A nanobody against a PadR family regulator from Blautia

The surface we are looking at belongs to a PadR family transcriptional regulator from Blautia. Our binder, a nanobody, covers a patch that runs from helices across neighbouring strands and out to a loop, with tyrosines and both kinds of charge along the way.

Here is the target: MMGNSDNFRKGVMELLLLKIISEGDCYGYQISQTMKKLSNGVIAAAEGSMYTALNKLEKKGCVSDYRRRVGDRPERIYYHLEDAGREELDRLIADYAEFSEAVKIILNYAGDKKMLQKDIV

And here is the starting nanobody: QWQLVESGGGLVQAGGSLRLSCTASGFLDDIPRVGWYRQTAGNEREWVAFIKSNGIIKYADSVKGRFTISRDNAKNTVYLQMNSLKPEDTAVYYCAAEVIVDYYLRKYWGQGTPVTVSS

Modelled complex:
Amino acid sequence: MMGNSDNFRKGVMELLLLKIISEGDCYGYQISQTMKKLSNGVIAAAEGSMYTALNKLEKKGCVSDYRRRVGDRPERIYYHLEDAGREELDRLIADYAEFSEAVKIILNYAGDKKMLQKDIV
Amino acid sequence: QWQLVESGGGLVQAGGSLRLSCTASGFLDDIPRVGWYRQTAGNEREWVAFIKSNGIIKYADSVKGRFTISRDNAKNTVYLQMNSLKPEDTAVYYCAAEVIVDYYLRKYWGQGTPVTVSS
Repeated sequence: MMGNSDNFRKGVMELLLLKIISEGDCYGYQISQTMKKLSNGVIAAAEGSMYTALNKLEKKGCVSDYRRRVGDRPERIYYHLEDAGREELDRLIADYAEFSEAVKIILNYAGDKKMLQKDIV
Repeated sequence: QWQLVESGGGLVQAGGSLRLSCTASGFLDDIPRVGWYRQTAGNEREWVAFIKSNGIIKYADSVKGRFTISRDNAKNTVYLQMNSLKPEDTAVYYCAAEVIVDYYLRKYWGQGTPVTVSS
């Protein structure tokens, strides 16, 4: 059975979306801009990819959406974090921390054939 | 851009049933949300039901329990099964593809299919 790395890879977008929505109901543009601004432009989800992940989260019961019109502008879809979404966010945060620490350990590995025979960290 | 064609409207007695169809020119999987709306003369279009590509379905309170929306992706068609029809259900029924473009909800309408429910 594939372990945490498969779930973590599939959930990276979901992790970030849930975190941003956990700070308050928001619509797609707000989510996209928040992600880009906080990451200093490093993370810029394509609009289609973002909405695909949001639809998946909604099907899981993690978020709900509602349409809202503000003033004379066209309607937007706002997202709200459900209780199941808070639980999933907490789980994904923990999974990411564990995975990223494991990656860090491997990246610091210095290859030495004698050391590979011993219990060395 | 999608082209949508509604069909199945007609004249029916109160208490009767009709099934409306909305056939899309493109793949339904590419349309995140398909909604049914209805309109009487002099009024704005009223939302009736929608079905999303992720399987979520919702109904307006006025039709809940009487209408059932479904989709058949192989035929690129969304259906509205209307049961227990009342004279107040008389309207022109429209389907709409609802798509988020540039972070706003846009609707692409069919031409409409008239439904008349006589008492």

Every structure and binding outcome I describe comes from computation, and none has been measured. Residues are numbered sequentially along each chain, without an antibody numbering scheme.

At the start, the binder's CDR3 loop sets Y103 among target G28, Y29, S32, E47, M50 and Y51, while the backbone of binder L105 hydrogen-bonds to that of target E75. Binder E98 forms a salt bridge with target R67, and K52 in CDR2 pairs with target E58 and D65. Each round makes replacements in the best design so far, which I call the working design.

We begin with N54L in CDR2 and D102H in CDR3. Given these replacements, the model expects diminished binding. Binder N54 hydrogen-bonds to the backbone of target N55, while binder D102 only grazes target E47. A leucine side chain cannot make that bond, which may matter, but the variant has no reliable placement and either change could be responsible.

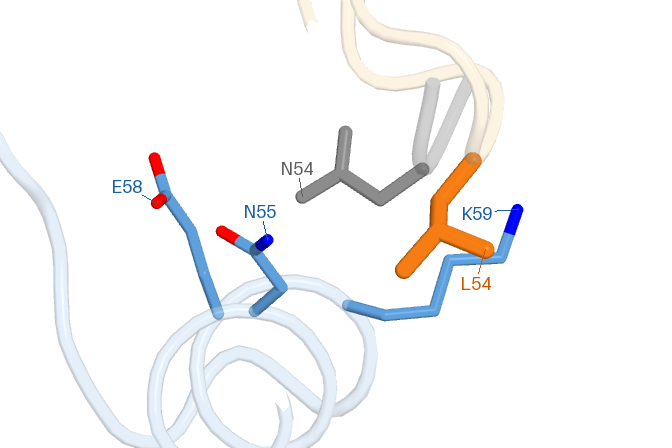
Binder N54L beside target N55, E58 and K59, with the old side chain in gray, the new one in orange and target residues in blue. The close-ups each come from a single predicted structure, whose polar contacts are dashed; some don't hold up in repeat predictions, and the text doesn't count them.

Next comes Y103W in CDR3. The way I read the prediction, it is a non-event for binding. Tryptophan lies against the same target residues as tyrosine and keeps the backbone hydrogen bond to target E47, but loses the bond to target S32. I infer that a large aromatic ring matters more here than that bond. The working design keeps its tyrosine.

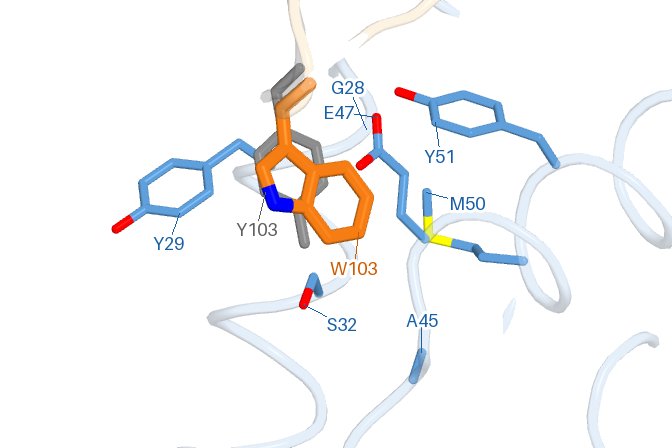
Binder Y103W among target G28, Y29, S32, E47, M50 and Y51.

Now set I56H in CDR2 and D102Y in CDR3 against the working design: the predicted advantage goes to the working design. Binder I56 rests on target E58, and binder D102 sits at the fringe of target E47. The model cannot settle on a position for the variant, so there are no new contacts to tell us which ring is unwelcome.

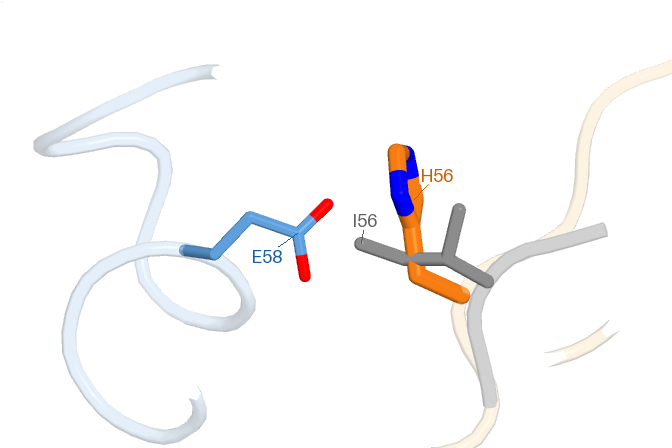
Binder I56H beside target E58.

Y103L, alone in CDR3, is a predicted loss for binding. The tyrosine's broad contact with the target's helices gives way to a complex that cannot be modelled with confidence. Leucine is hydrophobic too, but smaller and without a flat face. Since tryptophan is tolerated, this site seems to need size or aromatic character as well as greasiness.

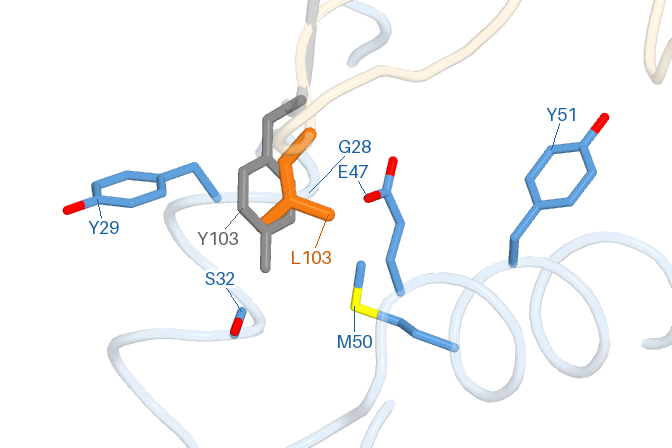
Binder Y103L among target G28, Y29, S32, E47, M50 and Y51.

This round combines I31L in CDR1 with K107P in CDR3, and the model expects binding to be essentially unaltered. Binder position 31 makes no lasting contact with either side chain. Binder K107 forms a salt bridge with target E75 but also lies near the positive target R67. Proline gives up both the attraction and the repulsion, which may cancel. Neither replacement is kept.

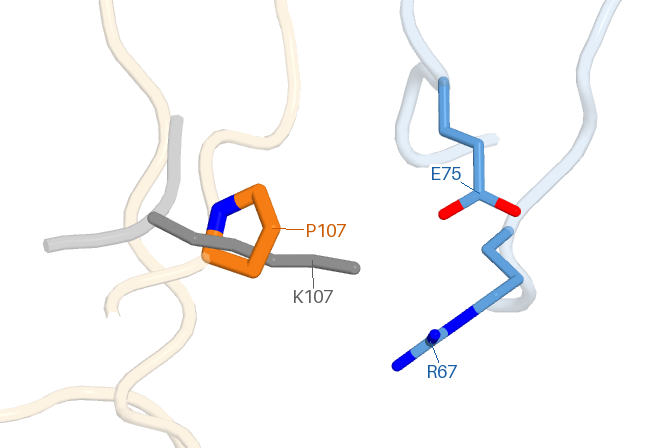
Binder K107P near target R67 and E75.

Take I56Y in CDR2 with L105K in CDR3. As I see the calculation, the pair is a loss for binding. In the working design, binder I56 leans on target E58, and binder L105 on target R67 and E75. A lysine beside that arginine could be repelled, but this is conjecture: the variant has no dependable pose, and the tyrosine may contribute.

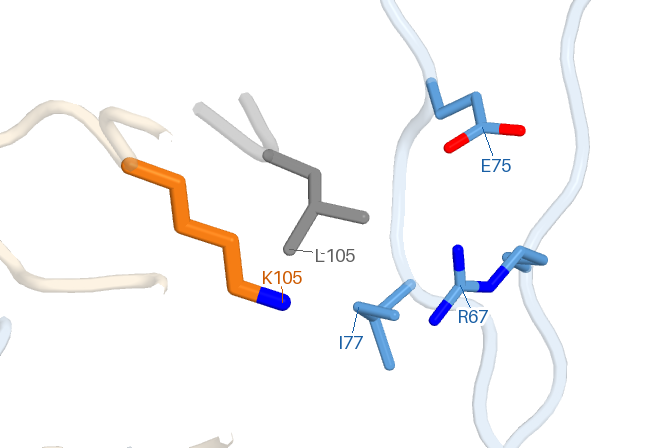
Binder L105K, laid onto the earlier design's pose, with target R67, E75 and I77.

K107D in CDR3 versus the working design is a tie in predicted binding. Reversing the charge swaps the partners: aspartate forms a salt bridge with target R67 and now faces a like charge in target E75. Lysine, proline and aspartate all fare similarly, suggesting that a charge between these opposite neighbours earns little. The lysine stays.

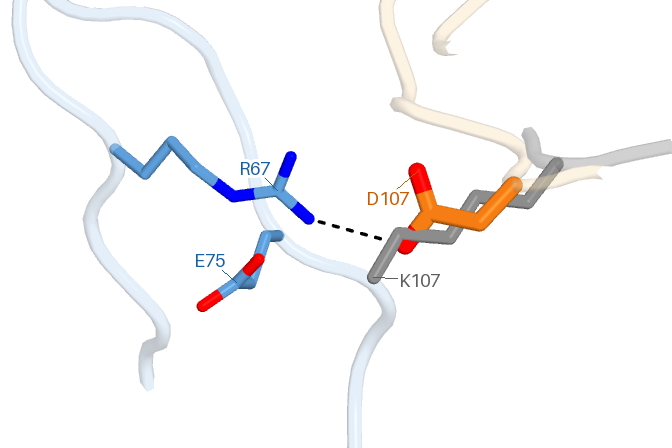
Binder K107D near target R67 and E75.

Y103S with L105Y, both in CDR3, is a computed loss for binding. No trustworthy arrangement of the complex emerges. Serine is far too small to cover target Y29, M50 and Y51 as the original ring does, which fits the leucine result at binder position 103. Still, the added bulk at 105 could share the blame.

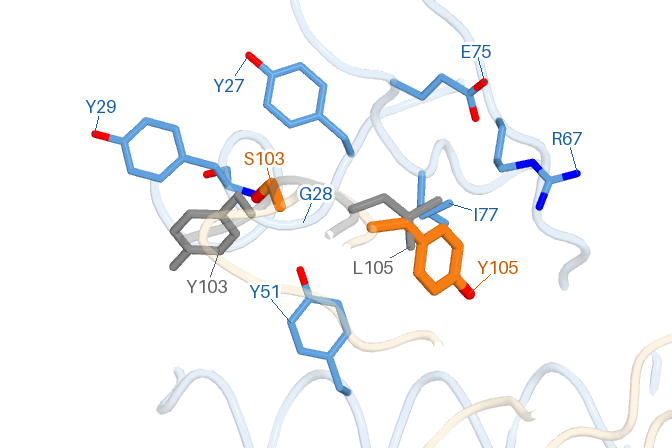
Binder Y103S and L105Y with target Y27, G28, Y29, Y51, R67, E75 and I77.

Given D102Y and L105N, again in CDR3, the model expects weaker binding. Asparagine puts a polar amide where leucine lies against target R67 and E75, and tyrosine adds bulk near target E47. With the variant's placement uncertain, I cannot separate the two effects. Our working design is still the starting sequence.

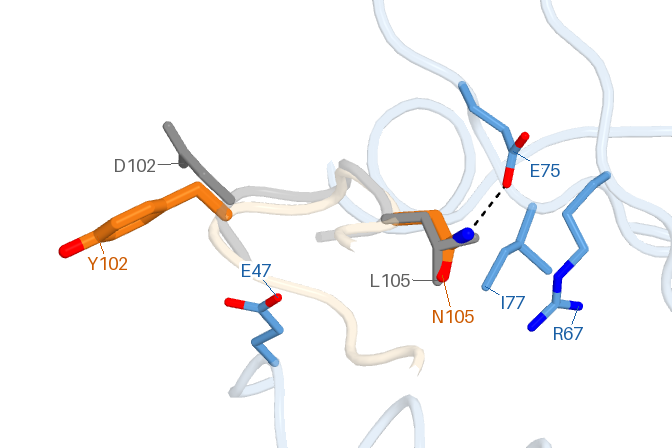
Binder L105N and D102Y with target E47, R67, E75 and I77.

Now consider Y104L and R106Y in CDR3. To my eye, the prediction is a large gain for binding. Binder Y104 touches target P74 and R76 and hydrogen-bonds to the latter; leucine keeps only the proline contact. Binder R106 has no stable partner, whereas the new tyrosine also settles against target P74.

Elsewhere, binder F50 meets target R67, binder K52 hydrogen-bonds to target N55, and binder I56 reaches target K59. Proline's nonpolar ring suits aliphatic and aromatic neighbours, so I suspect that a better fit on this loop helps seat the whole nanobody. The credit belongs to the pair, and both enter the working design.

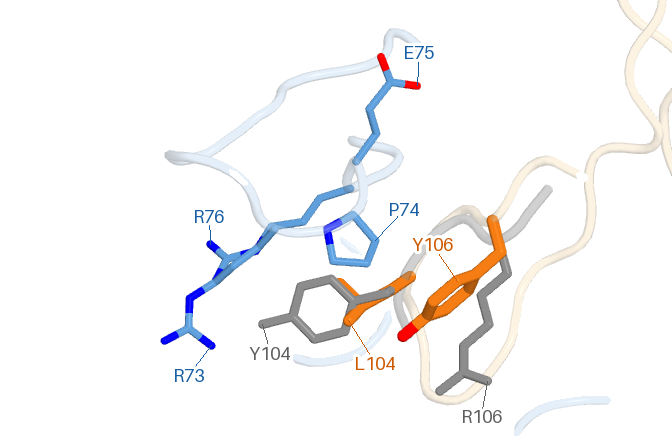
Binder Y104L and R106Y beside target R73, P74, E75 and R76.

Compare P32Y in CDR1 with that working design, and the predicted advantage goes to the variant. The proline has no consistent contact, while tyrosine lies against target D65 and I77 and hydrogen-bonds to the aspartate. Its ring and hydroxyl appear well matched to these partly nonpolar, partly charged strands. Binder S53 also gains a hydrogen bond to target N55.

There is a price: binder R33 loses its salt bridge to target D65, and binder framework residues Y37 and F50 let go of target R67. Even so, P32Y is carried forward.

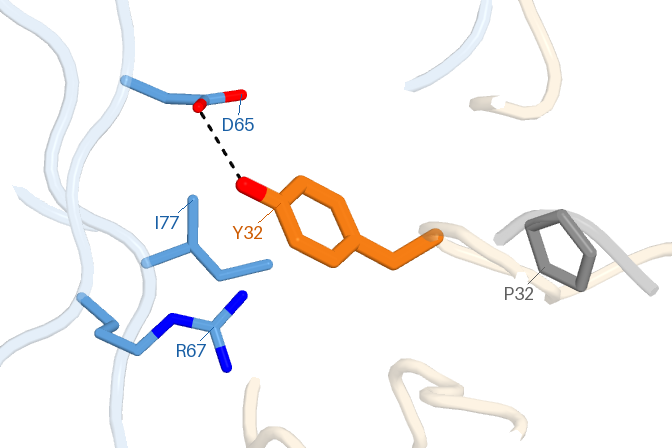
Binder P32Y with target D65, R67 and I77.

S53T with N54H, both in CDR2, is a modelled loss for binding. Binder S53 hydrogen-bonds to target N55, and binder N54 to that residue's backbone and to target E58. Afterwards, threonine hardly reaches target N55, and histidine touches both target residues without those bonds. The small polar originals probably suit the geometry of this helix better, and they stay.

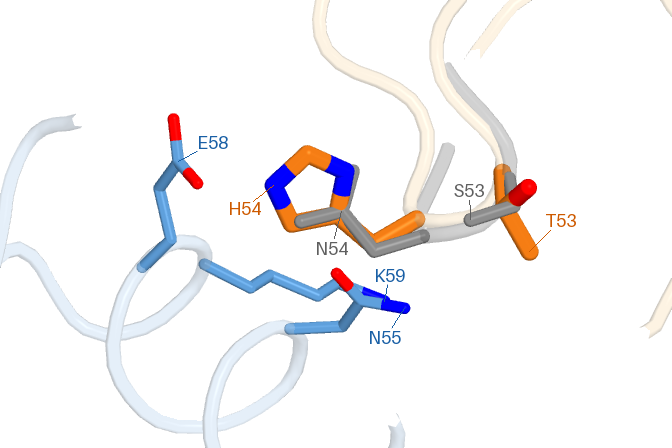
Binder N54H and S53T beside target N55, E58 and K59.

L104Y and Y106R restore the starting residues in CDR3. Given this reversal, the model expects diminished binding. The tyrosine at binder position 104 hydrogen-bonds to target R73 and R76, but the arginine at 106 leaves target P74, and binder Y103 loses its hold on target S32. New hydrogen bonds apparently need not repay what is lost around them. We keep L104 and Y106.

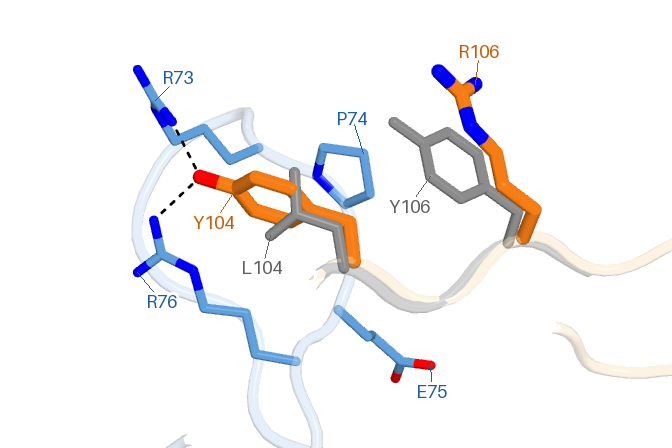
Binder L104Y and Y106R beside target R73, P74, E75 and R76.

Over in CDR1 we have D30N and R33L. The way I see it, they are a predicted gain for binding. Binder R33, already without its salt bridge, sits near the like charge of target R67; leucine merely brushes that arginine. Binder D30 has no regular contact, and asparagine lightly touches target E47 and G48.

So little new contact suggests relief from repulsion, at target R67 or perhaps also E47, although neither replacement is tested alone. Both join the working design.

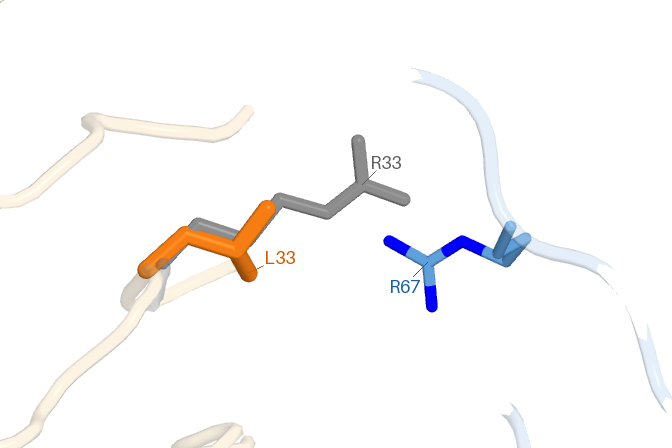
Binder R33L beside target R67.

L104Y and Y106R now return against this updated working design, and the predicted advantage lies with the working design. Binder Y104 again bonds to target R73 and R76, while position 106 loses target P74. This time CDR2 also loosens: binder K52 loses its salt bridge to target E58, and binder S53 and N54 their hydrogen bonds to target N55. The preference for L104 with Y106 thus holds in another background.

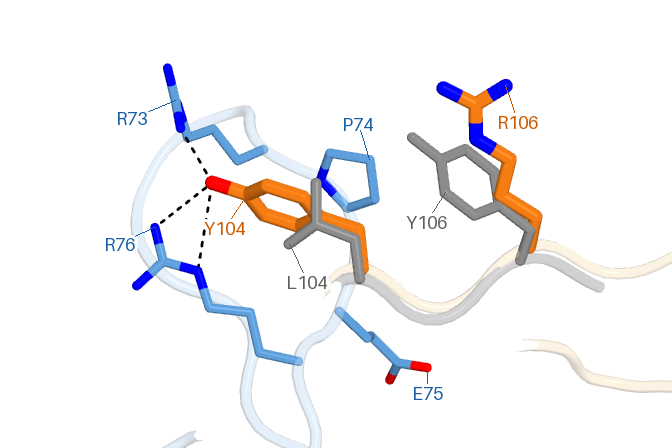
Binder L104Y and Y106R with target R73, P74, E75 and R76.

N54Y in CDR2 with L105Y in CDR3 is a large predicted loss for binding. Binder Y54 trades the hydrogen bonds to target N55 and E58 for one to target T52 and a backbone bond to target K59. Binder Y105 still touches target E75 and I77 and bonds to target R67, but the backbone pairing with E75 disappears.

Binder S53 also loses its bond to target N55, and binder Y106 comes off target P74. My inference is that one or both larger rings push their neighbours out of position. Neither is kept.

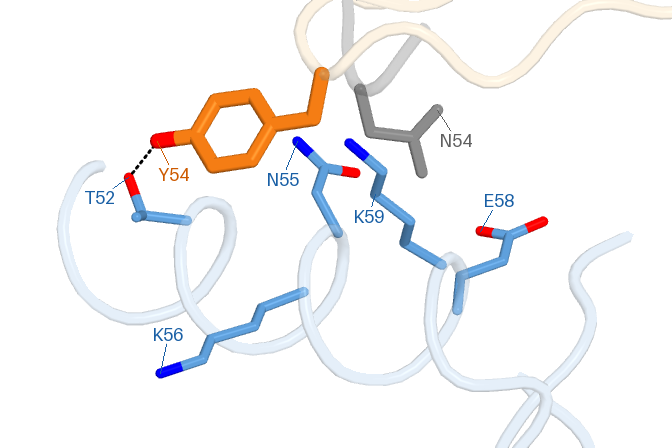
Binder N54Y with target T52, N55, K56, E58 and K59.

The best design overall therefore carries D30N, P32Y, R33L, Y104L and R106Y. Its predicted binding is far better than that of the start, and its interface is modelled with confidence.

Here is its sequence: QWQLVESGGGLVQAGGSLRLSCTASGFLDNIYLVGWYRQTAGNEREWVAFIKSNGIIKYADSVKGRFTISRDNAKNTVYLQMNSLKPEDTAVYYCAAEVIVDYLLYKYWGQGTPVTVSS

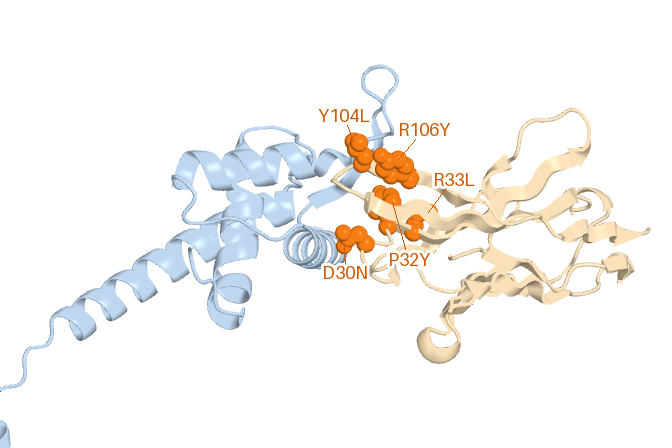
The whole final complex, with the target in pale blue, the binder in pale orange and the side chains that differ from the start as orange spheres.

So what does this target want? The predictions favor a large aromatic side chain at binder position 103, against target Y29, M50 and Y51. They favor binder L104 and Y106 together on target P74, with binder L105 holding its backbone bond to target E75, and a tyrosine at binder position 32 across target D65 and I77. Along the helix bearing target N55 and E58, they favor the binder's small, polar S53 and N54, with I56 alongside. The salt bridges from binder K52 and E98 are present in the best design, though neither position is varied.

As for what to avoid, the predictions argue against shrinking binder residue 103 or restoring Y104 with R106. On the evidence of paired replacements, they also discourage larger side chains at binder positions 54, 56 and 102, and lysine, asparagine or tyrosine at 105. Charge at 107 seems to matter little, while with binder Y32 in place they favor a neutral pair at 30 and 33.